# A nanobody against a DUF3718 domain-containing protein

The target is a DUF3718 domain-containing protein from Alteromonadales.

Target sequence: MYLEKYMKILNIALASAIIATSYNAAATTYQFIPGNDAPGTKLCVEAVSGDLRGYREKIKEYHLKDKTVANKLECNGENIANFAARYDAMNTAVYINKYRKNRVSITDLAALNAKKKDLKDTVIITIN

Starting nanobody, numbered sequentially along the chain: EVQLVESGGGLVQAGGSLRLSCVASGIDVEDYTLAWYRQPPGNERDWVATIYGDGTKYADSVKGRFTVSRDNAKNTLYLQMNSLEPEDTATYYCWDILLNIWGQGTLVTVSS

Co-folded model of the target and the binder:
């Protein structure tokens, strides 16, 4: 359930946010669906879900190196670290980014999610 | 488009040797982590070996008998198989795990 990501953010929206409570009801939720069973697609799902443990376990399972994945794997046509950052999975994005040959600054990485499309209850993202 | 084409399979007696080739196009083999996998008849695909930019790894069942290498000028990955056993009978695939691209495979049959 992608609502849990936005519910974690809501836990910070405490008593001072009388004005903010009405706006939080419209927050976008993302659901990530693998479009195939490829190992690269499964790594993309772990990365964008923020599951760093699962990500590292698959690296070992697939006999890969962090540097290889960080530099070569694309998720929906973009580098896997950028993809994770775009969907606010900063823990995995930062981890993967440190293995890139051309490391992106953390400020630039975080800026990838600065604009999002108009809100819906749930936006389904298929990963290929 | 990325393509991987395997060759060099055939029938060989137990204890014999074969060298498999995988010719790549659309990628440079020196820039990618490529692997050999095999699918025994009626079984799932098994990992055999991986070549990285700075090293190699092997499945325990083939260590000491198989060697993976590459020739960057020919854009070709090799699998040298020595001391072959009937259990090595399989279709062998060259595979880029991350891109999920693999060739049609080359059949290796090891007779006793």
């Amino acid at each position: 359930m992608y609502l849990e990501k936005y519910m974690k953010i809501l836990n910070i929206a405490l008593a001072s946010a009388i004005i903010a409570t009405s706006y939080n009801a419209a927050a976008t939720t993302y659901q990530f669906i693998p479009g195939n069973d490829a190992p690269g697609t499964k790594l993309c799902v772990e990365a964008v879900s923020g599951d760093l443990r699962g990500y590292r376990e698959k690296i070992k399972e697939y006999h890969l190196k962090d540097k290889t994945v960080a530099n070569k794997l694309e998720c929906n046509g973009e580098n896997i670290a950028n993809f994770a950052a775009r969907y606010d999975a900063m823990n995995t994005a930062v981890y993967i980014n440190k293995y890139r040959k051309n490391r992106v600054s953390i400020t630039d990485l975080a800026a990838l999610n600065a604009k999002k499309k108009d809100l819906k209850d749930t936006v389904i993202i298929t990963i290929n | 488009e990325v393509q991987l084409v395997e060759s060099g399979g055939g029938l060989v007696q137990a204890g014999g040797s074969l060298r498999l080739s995988c010719v790549a196009s659309g990628i440079d083999v020196e820039d990618y982590t490529l692997a050999w996998y095999r699918q025994p008849p009626g079984n799932e695909r098994d990992w055999v070996a991986t070549i990285y930019g700075d090293g190699t790894k092997y499945a325990d069942s083939v260590k000491g008998r198989f060697t993976v290498s590459r020739d960057n000028a020919k854009n070709t990955l090799y699998l040298q198989m020595n001391s072959l056993e009937p259990e090595d009978t399989a279709t062998y695939y060259c595979w880029d795990i991350l891109l999920n691209i693999w060739g049609q495979g080359t059949l290796v049959t090891v007779s006793s």

All structures and changes in binding described here are computed predictions, with no measurement to confirm them.

## CDR2 and target H63

Q: Nanobody Y52, in CDR2, rests against target H63. What does Y52->K do?

A: The calculation disfavors it, and the starting sequence remains the working design. The mutant has no reliable pose. Lysine removes a flat ring and brings positive charge near target K65, either of which could hurt.

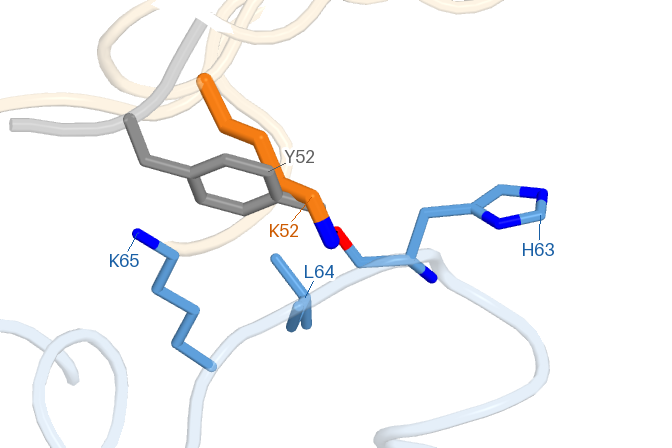
Y52->K with target H63, L64 and K65, showing the old side chain in gray, the new in orange and the target's residues in blue. Only one of the repeated predictions is pictured each time, with dashes for its possible hydrogen bonds; the text goes by what most predictions agree on, which may be fewer bonds.

Q: What about Y52->F, which removes only the hydroxyl from the ring on target H63?

A: It is predicted to be tolerated, with no advantage, so Y52 stays. The pose shifts: F52 touches target H63, L64 and K65, while nanobody L98 loses target V69. The ring seems to matter more than its hydroxyl.

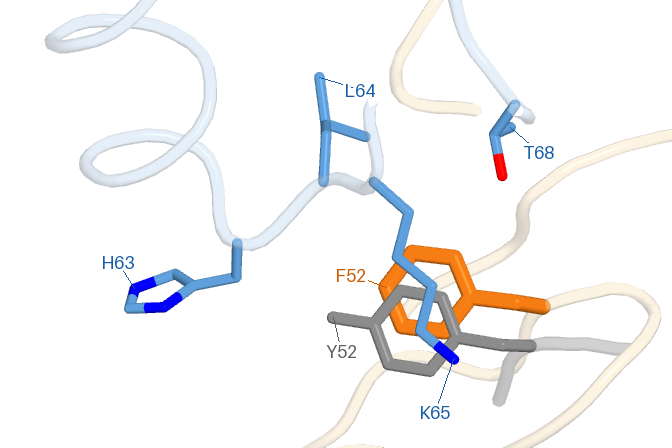
Y52->F with target H63, L64, K65 and T68.

## CDR3 and target A38, P39 and Y62

Q: In CDR3, I97 lies against target P39. How does the polar replacement I97->N fare?

A: It brings a large predicted gain and enters the working design. N97 gives up P39 for a hydrogen bond to the backbone of target Y62, and nanobody L98 adds a contact with target T68. Asparagine may reach Y62 more easily than isoleucine, which branches right beside the backbone.

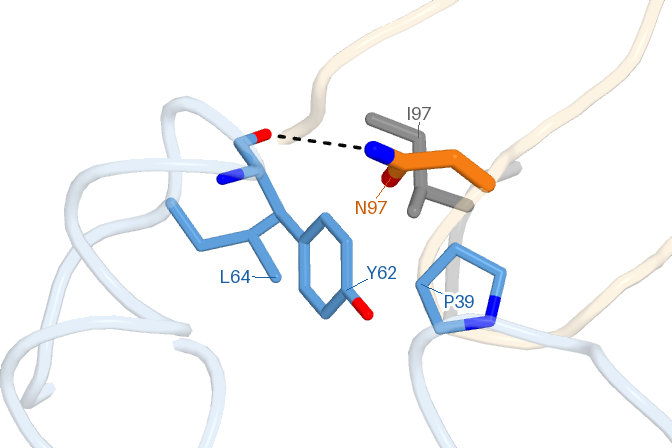
I97->N with target P39, Y62 and L64.

Q: Nearby, N100 touches target A38. What follows from the hydrophobic substitution N100->I?

A: A large predicted loss, so N100 stays. No dependable pose emerges. Although alanine is a nonpolar partner, the branched isoleucine may fit this spot or the CDR3 loop poorly.

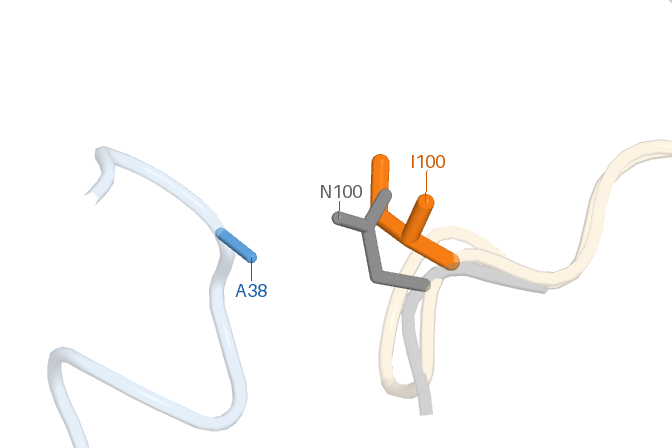
N100->I, laid onto the earlier design's pose, with target A38.

## Around CDR1 and CDR2

Q: G26, in CDR1, has no steady contact with the target. Does G26->W matter?

A: It is predicted to be damaging and is dropped. W26 makes no steady contact either, so the interface offers no explanation. The loop may need backbone angles that glycine adopts most easily.

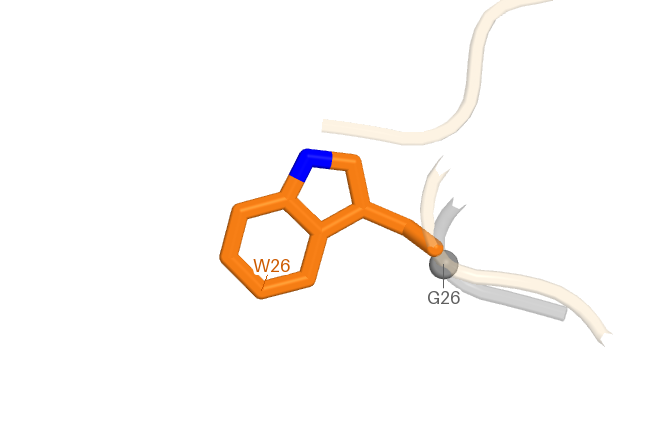
G26->W, with no target residue close enough to draw.

Q: K57, in CDR2, only grazes target H63. What does K57->R change?

A: The calculation is indifferent, and K57 stays. Arginine keeps the positive charge but holds no lasting contact, suggesting that the light touch contributes little here.

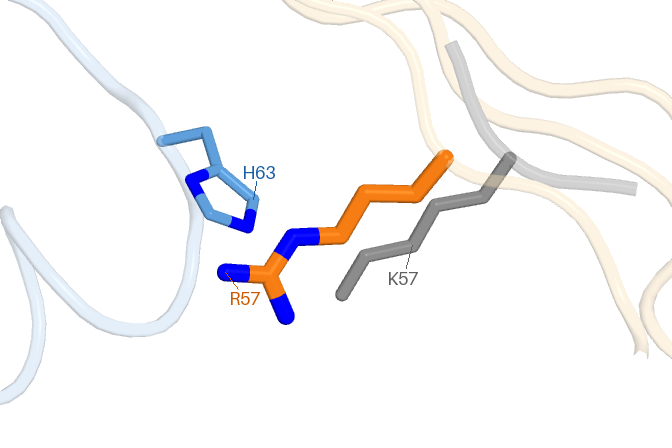
K57->R with target H63.

Q: Y52 leans on target H63 and K57 brushes it. What happens when Y52->K and K57->R come together?

A: The pair is strongly disfavored by the calculation and is discarded. The complex cannot be placed with confidence. The single mutants cast suspicion on Y52->K, although it was tested alone only on the starting sequence.

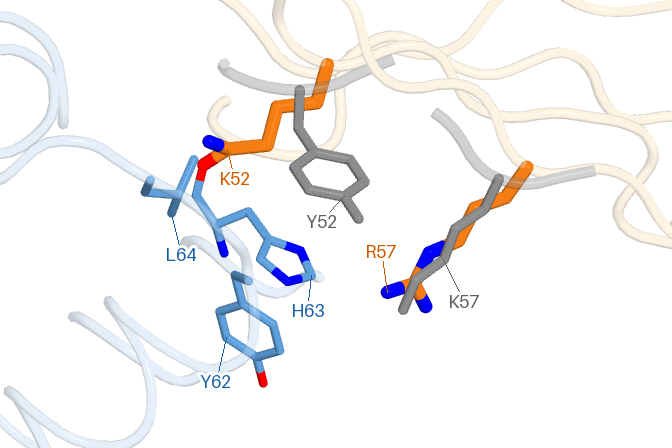
Y52->K and K57->R with target Y62, H63 and L64.

Q: D54, also in CDR2, makes no steady target contact. What comes of D54->G?

A: It is predicted to be advantageous and is carried forward. G54 stays out of steady contact too, so the contacts do not account for the gain. Glycine might ease the turn of the loop.

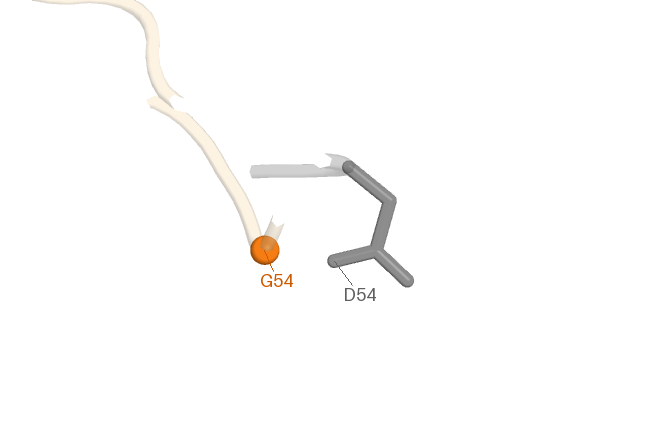
D54->G, with no target residue near enough to show.

## CDR1, CDR3 and target residues 62 to 73

Q: D31, in CDR1, forms a salt bridge with target K65, and its backbone hydrogen-bonds to target T68. How does D31->Q do?

A: The result is a predicted loss, and D31 stays. Q31 preserves the backbone bond, but a neutral amide cannot form the salt bridge. The missing negative charge is the likely cost.

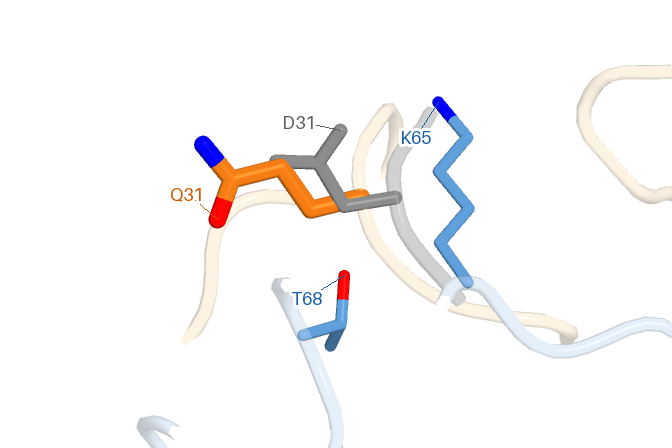
D31->Q with target K65 and T68.

Q: In CDR3, N97 bonds to the backbone of target Y62, and L98 nestles against target L64, T68, V69 and L73. What is the effect of N97->A with L98->I?

A: Together they are predicted to be severely damaging, and neither is kept. The model finds no convincing pose. Alanine cannot make the side-chain hydrogen bond, and isoleucine reshapes the residue that fills a largely hydrophobic patch. Either could be responsible.

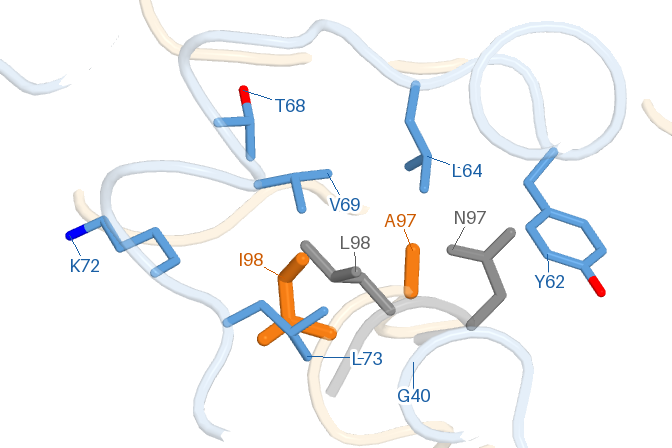
N97->A and L98->I with target G40, Y62, L64, T68, V69, K72 and L73.

Q: Back at D31, which engages target K65 and T68, what about a short hydroxyl-bearing side chain, D31->T?

A: The calculation strongly disfavors it, and the working design is unchanged. The pose becomes uncertain. Threonine lacks the charge, as glutamine does, and its branching may further disturb the loop.

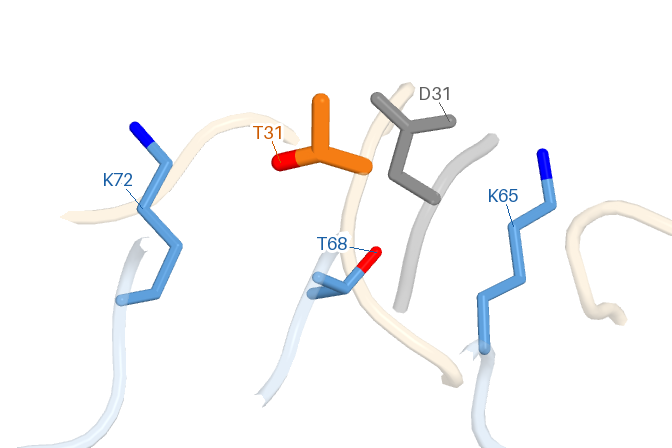
D31->T with target K65, T68 and K72.

Q: Y32, in CDR1, sits against target T68 and K72, while N97 bonds to the backbone of target Y62. What do Y32->F and N97->L do together?

A: The pair is favored by the calculation, and both join the working design. F32 retains T68 and K72, so those contacts need no hydroxyl. L97 exchanges the hydrogen bond for packing against target P39 and Y62. This mutant alone cannot show which mutation helps.

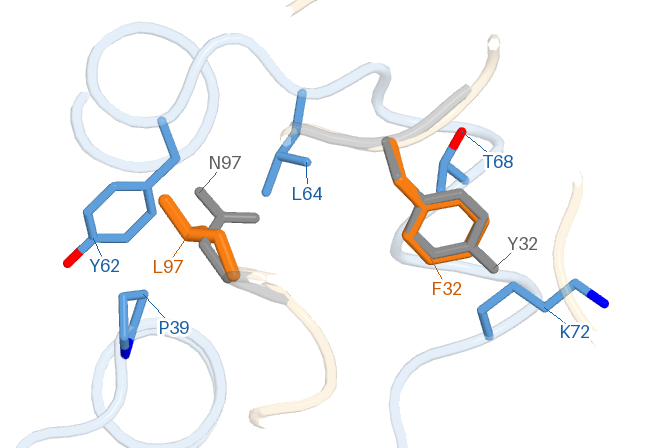
Y32->F and N97->L with target P39, Y62, L64, T68 and K72.

## Around target Y62 and H63

Q: Y52 still rests on target H63. How does an amide fare in its place, Y52->Q?

A: It gives a large predicted loss and is set aside. The nanobody takes a different pose, with Q52 touching target L64, K65 and T68 and hydrogen-bonding to T68 and the K65 backbone. These new contacts apparently cannot make up for losing the original arrangement. As with lysine, the ring on H63 is gone.

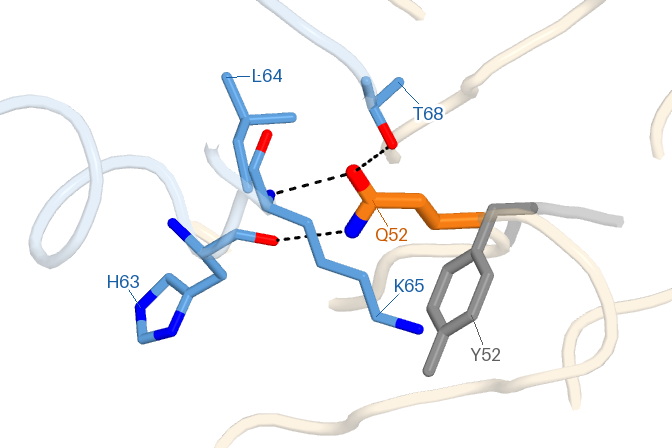
Y52->Q with target H63, L64, K65 and T68, the old binder laid onto the new pose.

Q: L97 now contacts target P39 and Y62. What does the reversal L97->N do, with F32 left in place?

A: The prediction hardly moves, and L97 stays. N97 recovers the bond to the Y62 backbone, and nanobody L99 picks up target L73. With leucine and asparagine about equal, the paired gain probably comes mainly from Y32->F. Both residues branch one carbon farther out than isoleucine and both reach Y62, so shape may matter more than polarity.

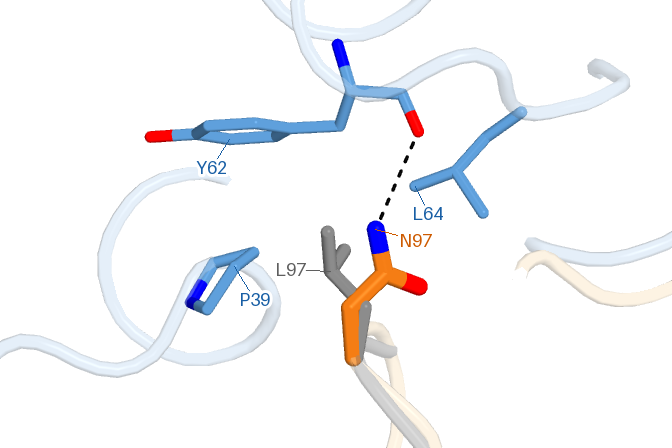
L97->N with target P39, Y62 and L64.

## The contacts with target H63, A38 and T68

Q: Y52 touches target H63, and N100 touches target A38. What results from Y52->F with N100->D?

A: The combination is predicted to be very damaging and is not adopted. Both residues keep their partners, so the contacts leave the loss unexplained. Since Y52->F is tolerated in the starting design, the new charge at 100 is the likelier cause, but it is not tested alone.

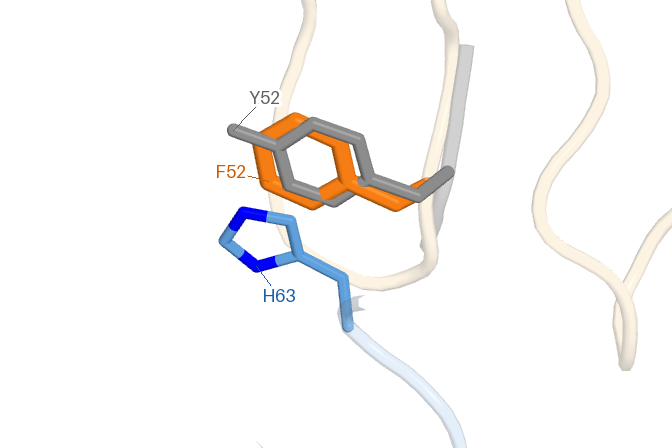
Y52->F with target H63.

Q: In the working design, D31 holds target T68 only through its backbone, and L98 covers target L64, T68, V69 and L73. What about D31->R with L98->I?

A: A large predicted loss rules out the pair. The pose changes, with R31 just skimming target K72 and I98 resting on that lysine instead of the hydrophobic patch. Arginine may be repelled by the target's lysines, and isoleucine may fit the patch poorly, but their effects cannot be separated.

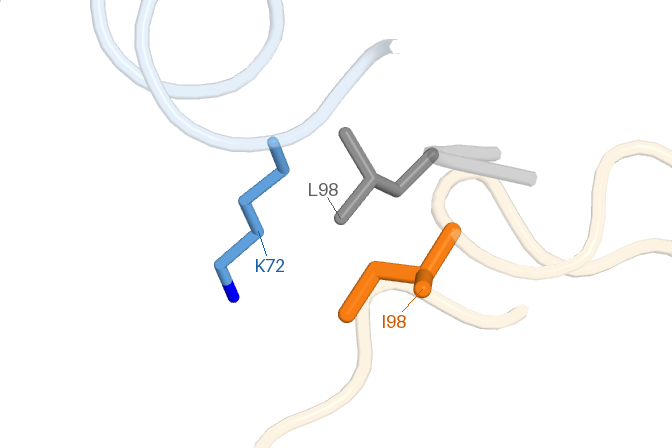
L98->I with target K72, the old binder laid onto the new pose.

Q: T33, in CDR1, hydrogen-bonds to the backbone of target Y62 and H63. What does T33->L do?

A: It is heavily disfavored by the calculation, so T33 stays. No trustworthy pose remains. Leucine has no hydroxyl for those bonds, and its bulk probably crowds the close approach to the target's backbone.

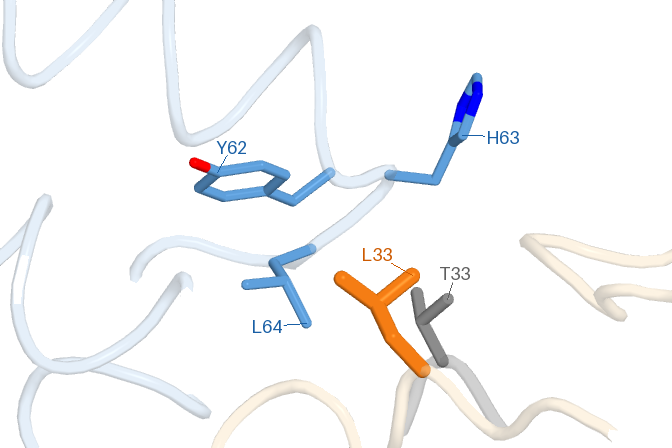
T33->L, laid onto the earlier design's pose, with target Y62, H63 and L64.

## The whole interface

The best design overall carries Y32->F, D54->G and I97->L, the last reached by way of asparagine. It shows a large predicted gain over the start, with a confidently modelled interface.

Final nanobody: EVQLVESGGGLVQAGGSLRLSCVASGIDVEDFTLAWYRQPPGNERDWVATIYGGGTKYADSVKGRFTVSRDNAKNTLYLQMNSLEPEDTATYYCWDLLLNIWGQGTLVTVSS

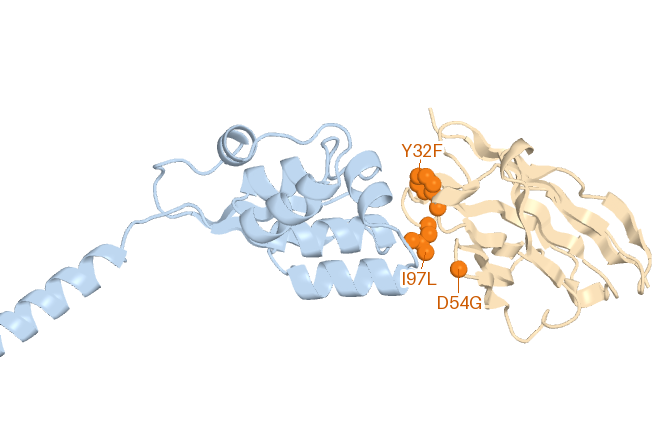
The final complex, with the target in pale blue, the nanobody in pale orange and the side chains that differ from the start as orange spheres.

The predictions favor a nanobody whose CDR3 spans the target's nonpolar surfaces. L98 covers target L64, T68, V69 and L73, W95 meets target P39, and position 97 reaches target Y62 with either leucine or asparagine. Asparagine is preferred at 100, beside target A38.

In CDR1, they favor aspartate at 31, near target K65, although the final model shows only its backbone bond to target T68. Phenylalanine suits 32, against target T68 and K72, and a small hydrogen-bonding threonine suits 33. In CDR2, target H63 calls for an aromatic ring at 52. Nanobody K57 also hydrogen-bonds to H63 in the final model, though arginine is tolerated earlier. Glycine is favored at 26 and 54, without steady target contact.

The calculations argue against lysine or glutamine at 52, glutamine or threonine at 31, leucine at 33, tryptophan at 26, and isoleucine at 97 or 100. Isoleucine at 98, alanine at 97, arginine at 31 and aspartate at 100 are also suspect, but each is seen only within a disfavored pair.